A lone tyrosine, set on a helix just beyond a run of glutamine, asparagine and aspartate residues, marks the site considered here on the DUF2185 domain-containing protein from Chryseobacterium. The binder was a 125-residue nanobody (VHH). All structures and all shifts in binding were computed, and none was checked by experiment.

Target sequence: MNNLNREEYSMALEGWIMAKQDIKRIAELFPVNYVFNLSPEQVQWLKKNNSNKEFCVEIGVVKGQLTMILCPLDEKGTKVAVGEFPYCAFEVLENDLKLTEVQTYTIVKNALLSKDMRKIDNDSDMFFPITSQPIMEQDKAVNSIESWQNNGQDWFYAQYKEDKGRNIFNKFYVPSEKICHSDSDLSFVCSFGLKYSEIYQKQLPALIFIAFHKNLGNGESVETISNTYDYAKPCPPICRIPGEEY

Starting nanobody: QVQLQESGGGLVQAGGSLRLSCAASGGTFSRLDMGWFRQAPGKEREFVAASSRSGGYTYYADSVRGRFTISRDNAKNTVYLEMNSLKPEDTAVYYCAADSRGFLLSDSADSYDFWGQGTQVTVSS

Computed backbone of the complex, before any changes:
Amino acid sequence: MNNLNREEYSMALEGWIMAKQDIKRIAELFPVNYVFNLSPEQVQWLKKNNSNKEFCVEIGVVKGQLTMILCPLDEKGTKVAVGEFPYCAFEVLENDLKLTEVQTYTIVKNALLSKDMRKIDNDSDMFFPITSQPIMEQDKAVNSIESWQNNGQDWFYAQYKEDKGRNIFNKFYVPSEKICHSDSDLSFVCSFGLKYSEIYQKQLPALIFIAFHKNLGNGESVETISNTYDYAKPCPPICRIPGEEY
Amino acid sequence: QVQLQESGGGLVQAGGSLRLSCAASGGTFSRLDMGWFRQAPGKEREFVAASSRSGGYTYYADSVRGRFTISRDNAKNTVYLEMNSLKPEDTAVYYCAADSRGFLLSDSADSYDFWGQGTQVTVSS
Repeated sequence: MNNLNREEYSMALEGWIMAKQDIKRIAELFPVNYVFNLSPEQVQWLKKNNSNKEFCVEIGVVKGQLTMILCPLDEKGTKVAVGEFPYCAFEVLENDLKLTEVQTYTIVKNALLSKDMRKIDNDSDMFFPITSQPIMEQDKAVNSIESWQNNGQDWFYAQYKEDKGRNIFNKFYVPSEKICHSDSDLSFVCSFGLKYSEIYQKQLPALIFIAFHKNLGNGESVETISNTYDYAKPCPPICRIPGEEY
Repeated sequence: QVQLQESGGGLVQAGGSLRLSCAASGGTFSRLDMGWFRQAPGKEREFVAASSRSGGYTYYADSVRGRFTISRDNAKNTVYLEMNSLKPEDTAVYYCAADSRGFLLSDSADSYDFWGQGTQVTVSS
């Protein structure tokens, strides 16, 4: 598991702060078709240390590579004091991702057993759950990723034109339910996305966490054989602690 | 495989105007940052102009800023270079280039992975 000590952690965060002041350095840090890979070991470390509905990932630079540093939160949403700083390097996606989405149907069969213990009716209804959540979630996640590949460049240029890069994200808040409370042994592929924010009335970056149920293969429920997706929210502008956007 | 074909070169008097076109095929044009480079005899290839894949951002060499305009039409898979107030020192072979792998615009020839064959522009005094 890739780890930073406290001094390396501080340098990684400072490296990102310095890099976002210079659009040419951003160009070197954000090659197309790169992802973060979150290992099952790192997921277990988060489960052990995180006590909040969210955890945080902080953006850093280690050895000239963009990194995602794991930052568990306590029940109050404050950073947990940890002795190590696990991280994921931004690396080329070497193989196509095969995404699976499973739909389920409910068939209702009704019968009446009379008081004299006889079956009177053989009535059956077919009914489908009227939800496309798995399909909609996959489509939304993929569209967000494609939008970043097509238009994330424009987002960066806008930040430099408007505010000299000051509003470029430092960290993302990630829903912890799937990562920290799942019974399954999970890994994640994490990609930047671009997602419209109704609150801010503009496109904002996101991190899209795609869950994989790997190597333990005998899923008996729909959720254990279907990929799931979480959207991480950027800070800035979507921050949890007043003043932390600095 | 992306293929690029320039057109519109020719002979023009100093102070004149010329419009170059570069048609792209064999790829996804909307994922390409497009650039123009030029090379005069005996000189190294130099950057002229670049357009982001959306067309929303452009970048120009200092020697052409204010005189040349890069534009693109993603529906026609074509990038243009409008050259005005031409000078004899603009005489060169002009090359269209595409960058499929970089996230942001580049003025370095090394960043461009597809190239056209070039079109000659000659500016007489």

Residues are numbered sequentially along each chain, without an antibody numbering scheme. Each variant was built on and compared with the reference, the best design up to that point. The first reference was the starting nanobody, which could not be placed reliably on the target.

## Variant 1: Y57->D and R101->F

The nanobody received Y57->D in CDR2 and R101->F in CDR3, where neither original residue had assignable contacts. The calculation disfavored the pair. The variant also lacked a dependable pose, leaving no structural explanation.

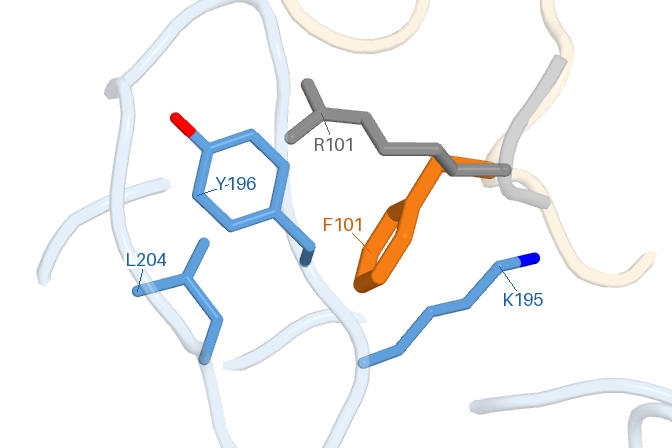
R101->F near target K195, Y196 and L204, with the old binder laid onto the new pose (old side chain gray, new one orange, target residues blue). The close-ups each come from a single predicted structure, whose polar contacts are dashed; some don't hold up in repeat predictions, and the text doesn't count them.

## Variant 2: Y57->L and L105->Y

Y57->L removed an aromatic ring from CDR2 while L105->Y added one to CDR3, both at positions with unknown partners. This exchange was disfavored. Placement remained uncertain, and neither mutation could be singled out.

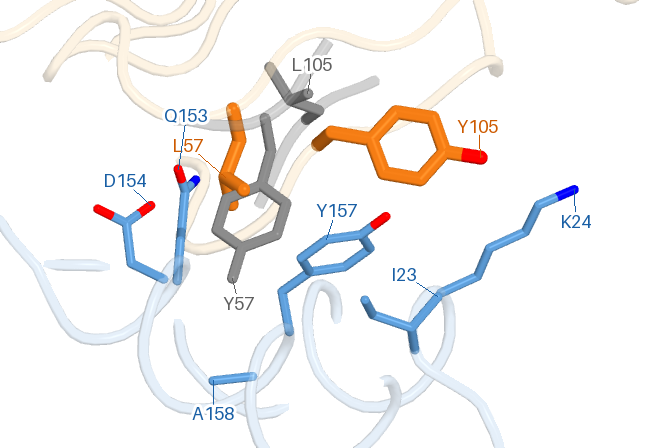
Y57->L and L105->Y with target I23, K24, Q153, D154, Y157 and A158.

## Variant 3: L104->G

L104->G removed a CDR3 side chain whose contacts were undefined. The calculation went against it. Glycine gives up hydrophobic surface and loosens a loop, but without a credible pose neither effect could be tied to the result.

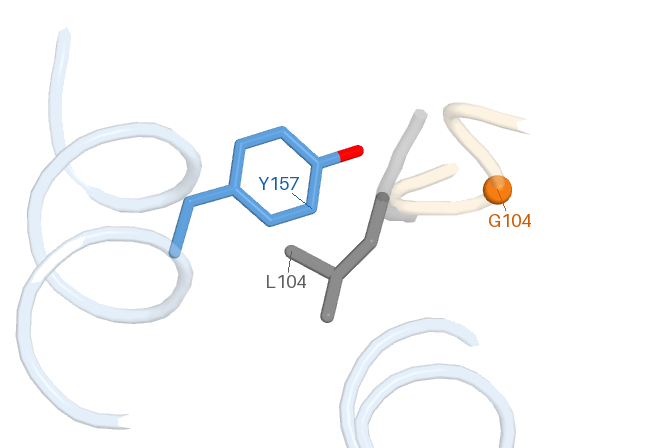
L104->G beside target Y157, with the old binder laid onto the new pose.

## Variant 4: F103->N and L104->Y

F103->N and L104->Y made adjacent hydrophobic CDR3 positions more polar. Neither had established contacts. The variant was disfavored, and its binding mode stayed unresolved, so the cause was unclear.

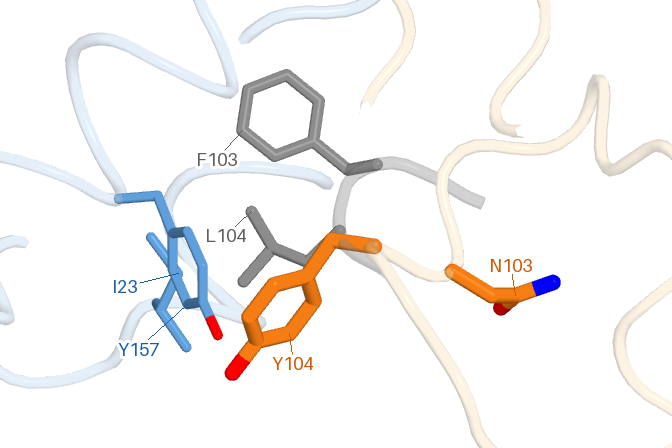
F103->N and L104->Y near target I23 and Y157, with the old binder laid onto the new pose.

## Variant 5: S52->T

S52->T added a methyl group to a CDR2 serine with no known partner. This mutation was favored by the calculation and was carried into the new reference.

A credible pose now emerged, in which binder T52 hydrogen-bonded to target D154 and packed against Q153 and Y157. Threonine probably suited this spot because its hydroxyl can donate to a carboxylate while its methyl rests against neighboring side chains.

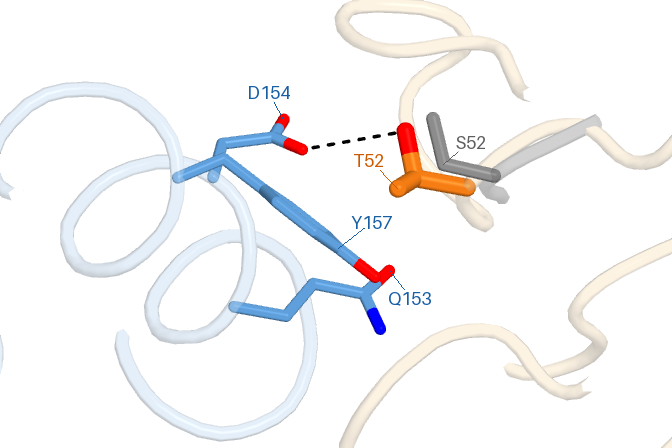
S52->T with target Q153, D154 and Y157.

## Variant 6: R53->N

R53->N shortened a CDR2 arginine that lay against target N150 and Q153. The arginine hydrogen-bonded to the Q149 backbone and, through both side chain and backbone, to Q153. The calculation strongly disfavored the mutation.

The pose became unreliable. With the rest of this reference unchanged, asparagine apparently could not replace the reach and packing of arginine.

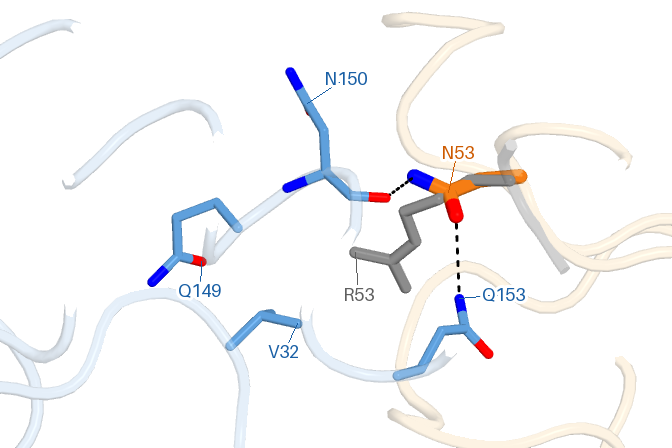
R53->N with target V32, Q149, N150 and Q153.

## Variant 7: R101->F

R101->F was applied alone to a CDR3 arginine that only grazed target P31 and V32. It was disfavored by a wide margin, and the variant could not be placed with confidence. Such slight contacts did not explain so large an effect, although a role for arginine in shaping the loop was possible.

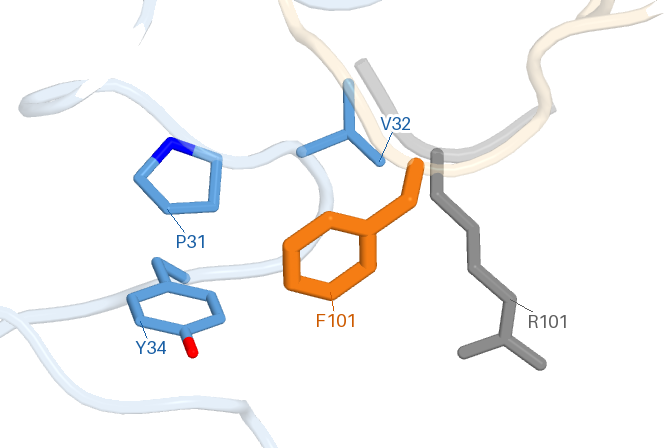
R101->F with target P31, V32 and Y34.

## Variant 8: D33->N, R53->N and L104->G

This variant combined D33->N in CDR1 with R53->N and L104->G. Binder D33 had hydrogen-bonded to target Q153, R53 had engaged Q149, N150 and Q153, and L104 had packed against I23, I26, A27, Q153 and Y157. The calculation favored the combination, and all three mutations entered the reference.

Binder N33 kept the bond to Q153, N53 bonded to Q153 and the N150 backbone, and the G104 backbone also bonded to Q153. Binder F103 lost its own backbone bond to Q153 but gained a main-chain bond with target F30 and packing on V32.

R53->N and L104->G had each been disfavored alone in earlier backgrounds, so their effects seemed to depend on context. The smaller residues may have let the loops settle around Q153, and removing the charge of D33 may have offset the loss of R53. No single mutation could be credited.

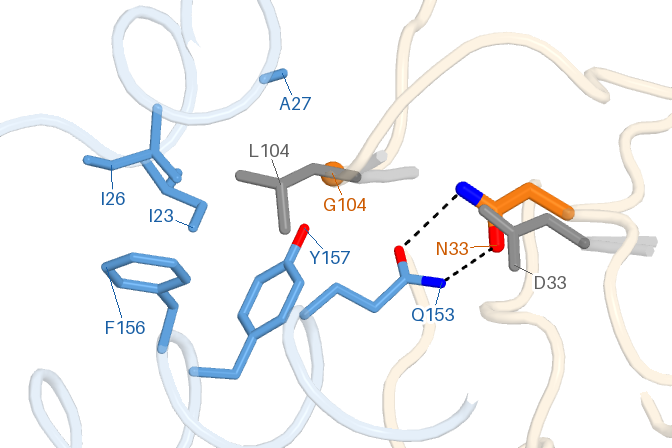
L104->G and D33->N with target I23, I26, A27, Q153, F156 and Y157.

## Variant 9: F103->W and G104->L

F103->W and G104->L added bulk to CDR3. Binder F103 had packed against target F30, V32, W148, G152, Q153 and F156 and shared a main-chain bond with F30, while the G104 backbone bonded to Q153. The pair was heavily disfavored.

W103 kept those packing partners and added A27, and L104 packed against I23, K24 and A27. However, both backbone bonds disappeared, as did one between binder R101 and target V32. The larger side chains probably displaced the loop, at a cost that extra packing did not repay.

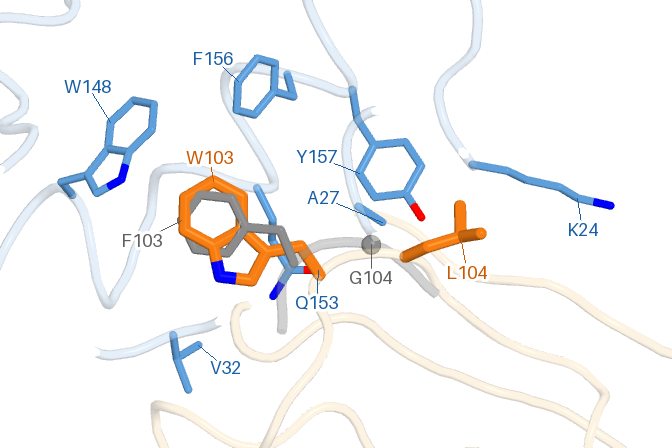
F103->W and G104->L with target K24, A27, V32, W148, Q153, F156 and Y157.

## Variant 10: N33->S

N33->S shortened the CDR1 residue that hydrogen-bonded to target Q153. The calculation disfavored the serine.

S33 still bonded to Q153, and contacts appeared from binder R31 to target N33, binder N53 to the Q149 backbone, and binder Y57 to A158. Yet binder N53 and G104 lost their bonds to Q153, and F103 lost its bond to F30. The shorter side chain may have shifted the surrounding network while preserving its own bond.

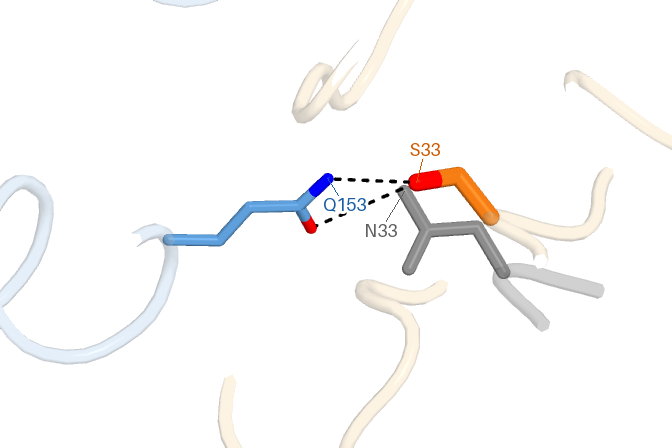
N33->S with target Q153.

## Variant 11: R101->Q and G104->D

R101->Q and G104->D altered CDR3 residues that bonded through their backbones, to target V32 and Q153 respectively. This variant was strongly disfavored by the calculation and had no trustworthy pose. Aspartate may have crowded the space left by glycine, or the loop may have needed its arginine, but the two effects could not be separated.

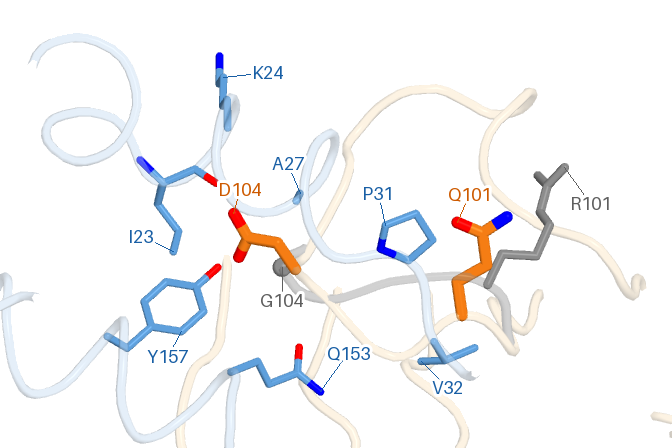
R101->Q and G104->D, laid onto the earlier pose, with target I23, K24, A27, P31, V32, Q153 and Y157.

## Variant 12: S54->L

S54->L replaced a CDR2 serine that hydrogen-bonded to target D154. The calculation weighed heavily against it, and no reliable placement remained. Leucine lacks a hydroxyl and would set a bulky hydrocarbon beside the carboxylate, which likely accounted for the result.

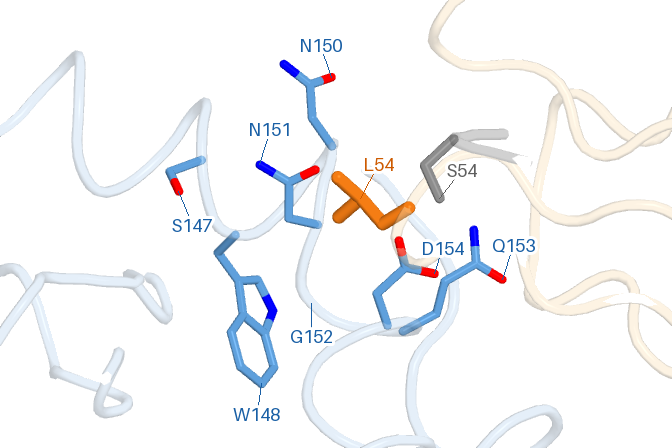
S54->L, laid onto the earlier pose, with target S147, W148 and N150 through D154.

## Variant 13: N53->L and F103->L

N53->L was paired with F103->L. Binder N53 had bonded to target Q153 and the N150 backbone, while F103 bonded to F30 and lay among F30, V32, W148, G152, Q153 and F156. The pair was sharply disfavored.

The pose was again indeterminate. Leucine could reproduce neither the amide's hydrogen bonding nor the ring's broad packing, and this variant alone did not show which mattered.

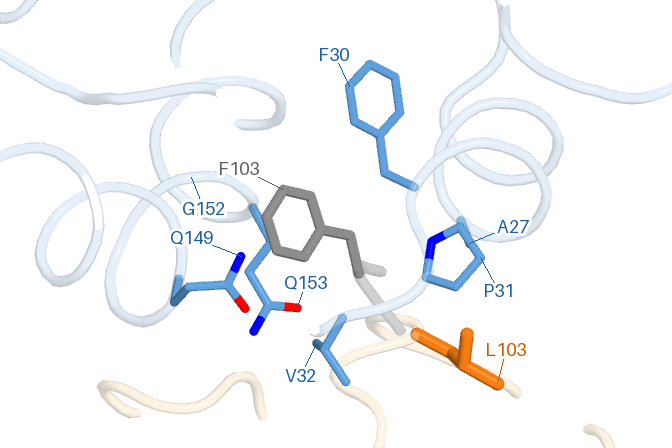
F103->L, laid onto the earlier pose, with target A27, F30, P31, V32, Q149, G152 and Q153.

## Variant 14: S54->T and F103->L

S54->T, at the serine bonded to target D154, accompanied F103->L, at the ring packed between the target's F30 loop and Q153 helix. Favored by the calculation, this variant became the reference.

Binder T54 retained the bond to D154 and also packed against it. L103 made only glancing contact with A27, E28 and Q153, and binder T52 no longer packed on Q153. Threonine plausibly added a closer fit while keeping the hydroxyl, although neither mutation was isolated. The ring at 103 was dispensable here, which suggested that N53->L was the larger liability in variant 13.

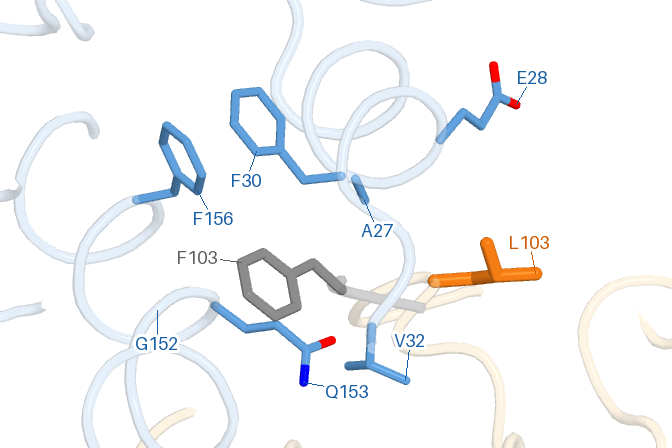
F103->L with target A27, E28, F30, V32, G152, Q153 and F156.

## The resulting design

Variant 14 was the best design overall, carrying D33->N, S52->T, R53->N, S54->T, F103->L and L104->G. The calculation strongly favored it over the starting nanobody, with moderate confidence in the predicted interface.

Final nanobody: QVQLQESGGGLVQAGGSLRLSCAASGGTFSRLNMGWFRQAPGKEREFVAASTNTGGYTYYADSVRGRFTISRDNAKNTVYLEMNSLKPEDTAVYYCAADSRGLGLSDSADSYDFWGQGTQVTVSS

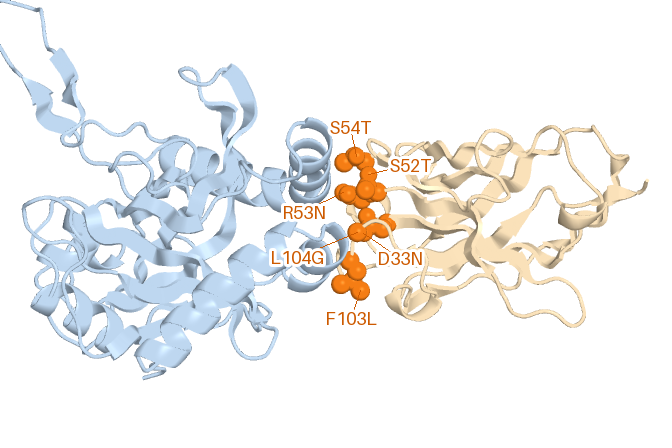
The whole final complex, with the target pale blue, the binder pale orange and side chains that differ from the start as orange spheres.

## What the target wants from a binder

The predictions favored a compact polar network around target Q153 and D154. Q153 was served by asparagines at binder positions 33 and 53 and the backbone of glycine 104, a set favored only when introduced together. D154 suited small hydroxyl side chains at binder 52 and 54, with threonine at both in the best design.

Around this center, binder Y57 and L105 packed on target Y157 and bonded to the target at A158 and Y157, respectively. Binder R31 bonded to target N150, D107 formed a salt bridge with K24, and the R101 backbone paired with V32. The roles of R31 and D107 were never tested by mutation.

The predictions argued against leucine at binder 54 and probably 53, serine at 33, replacing R101, and adding bulk at 103 and 104 once the network had formed. Overall, they favored preserving hydrogen bonds to the Q153 helix over enlarging hydrophobic contact.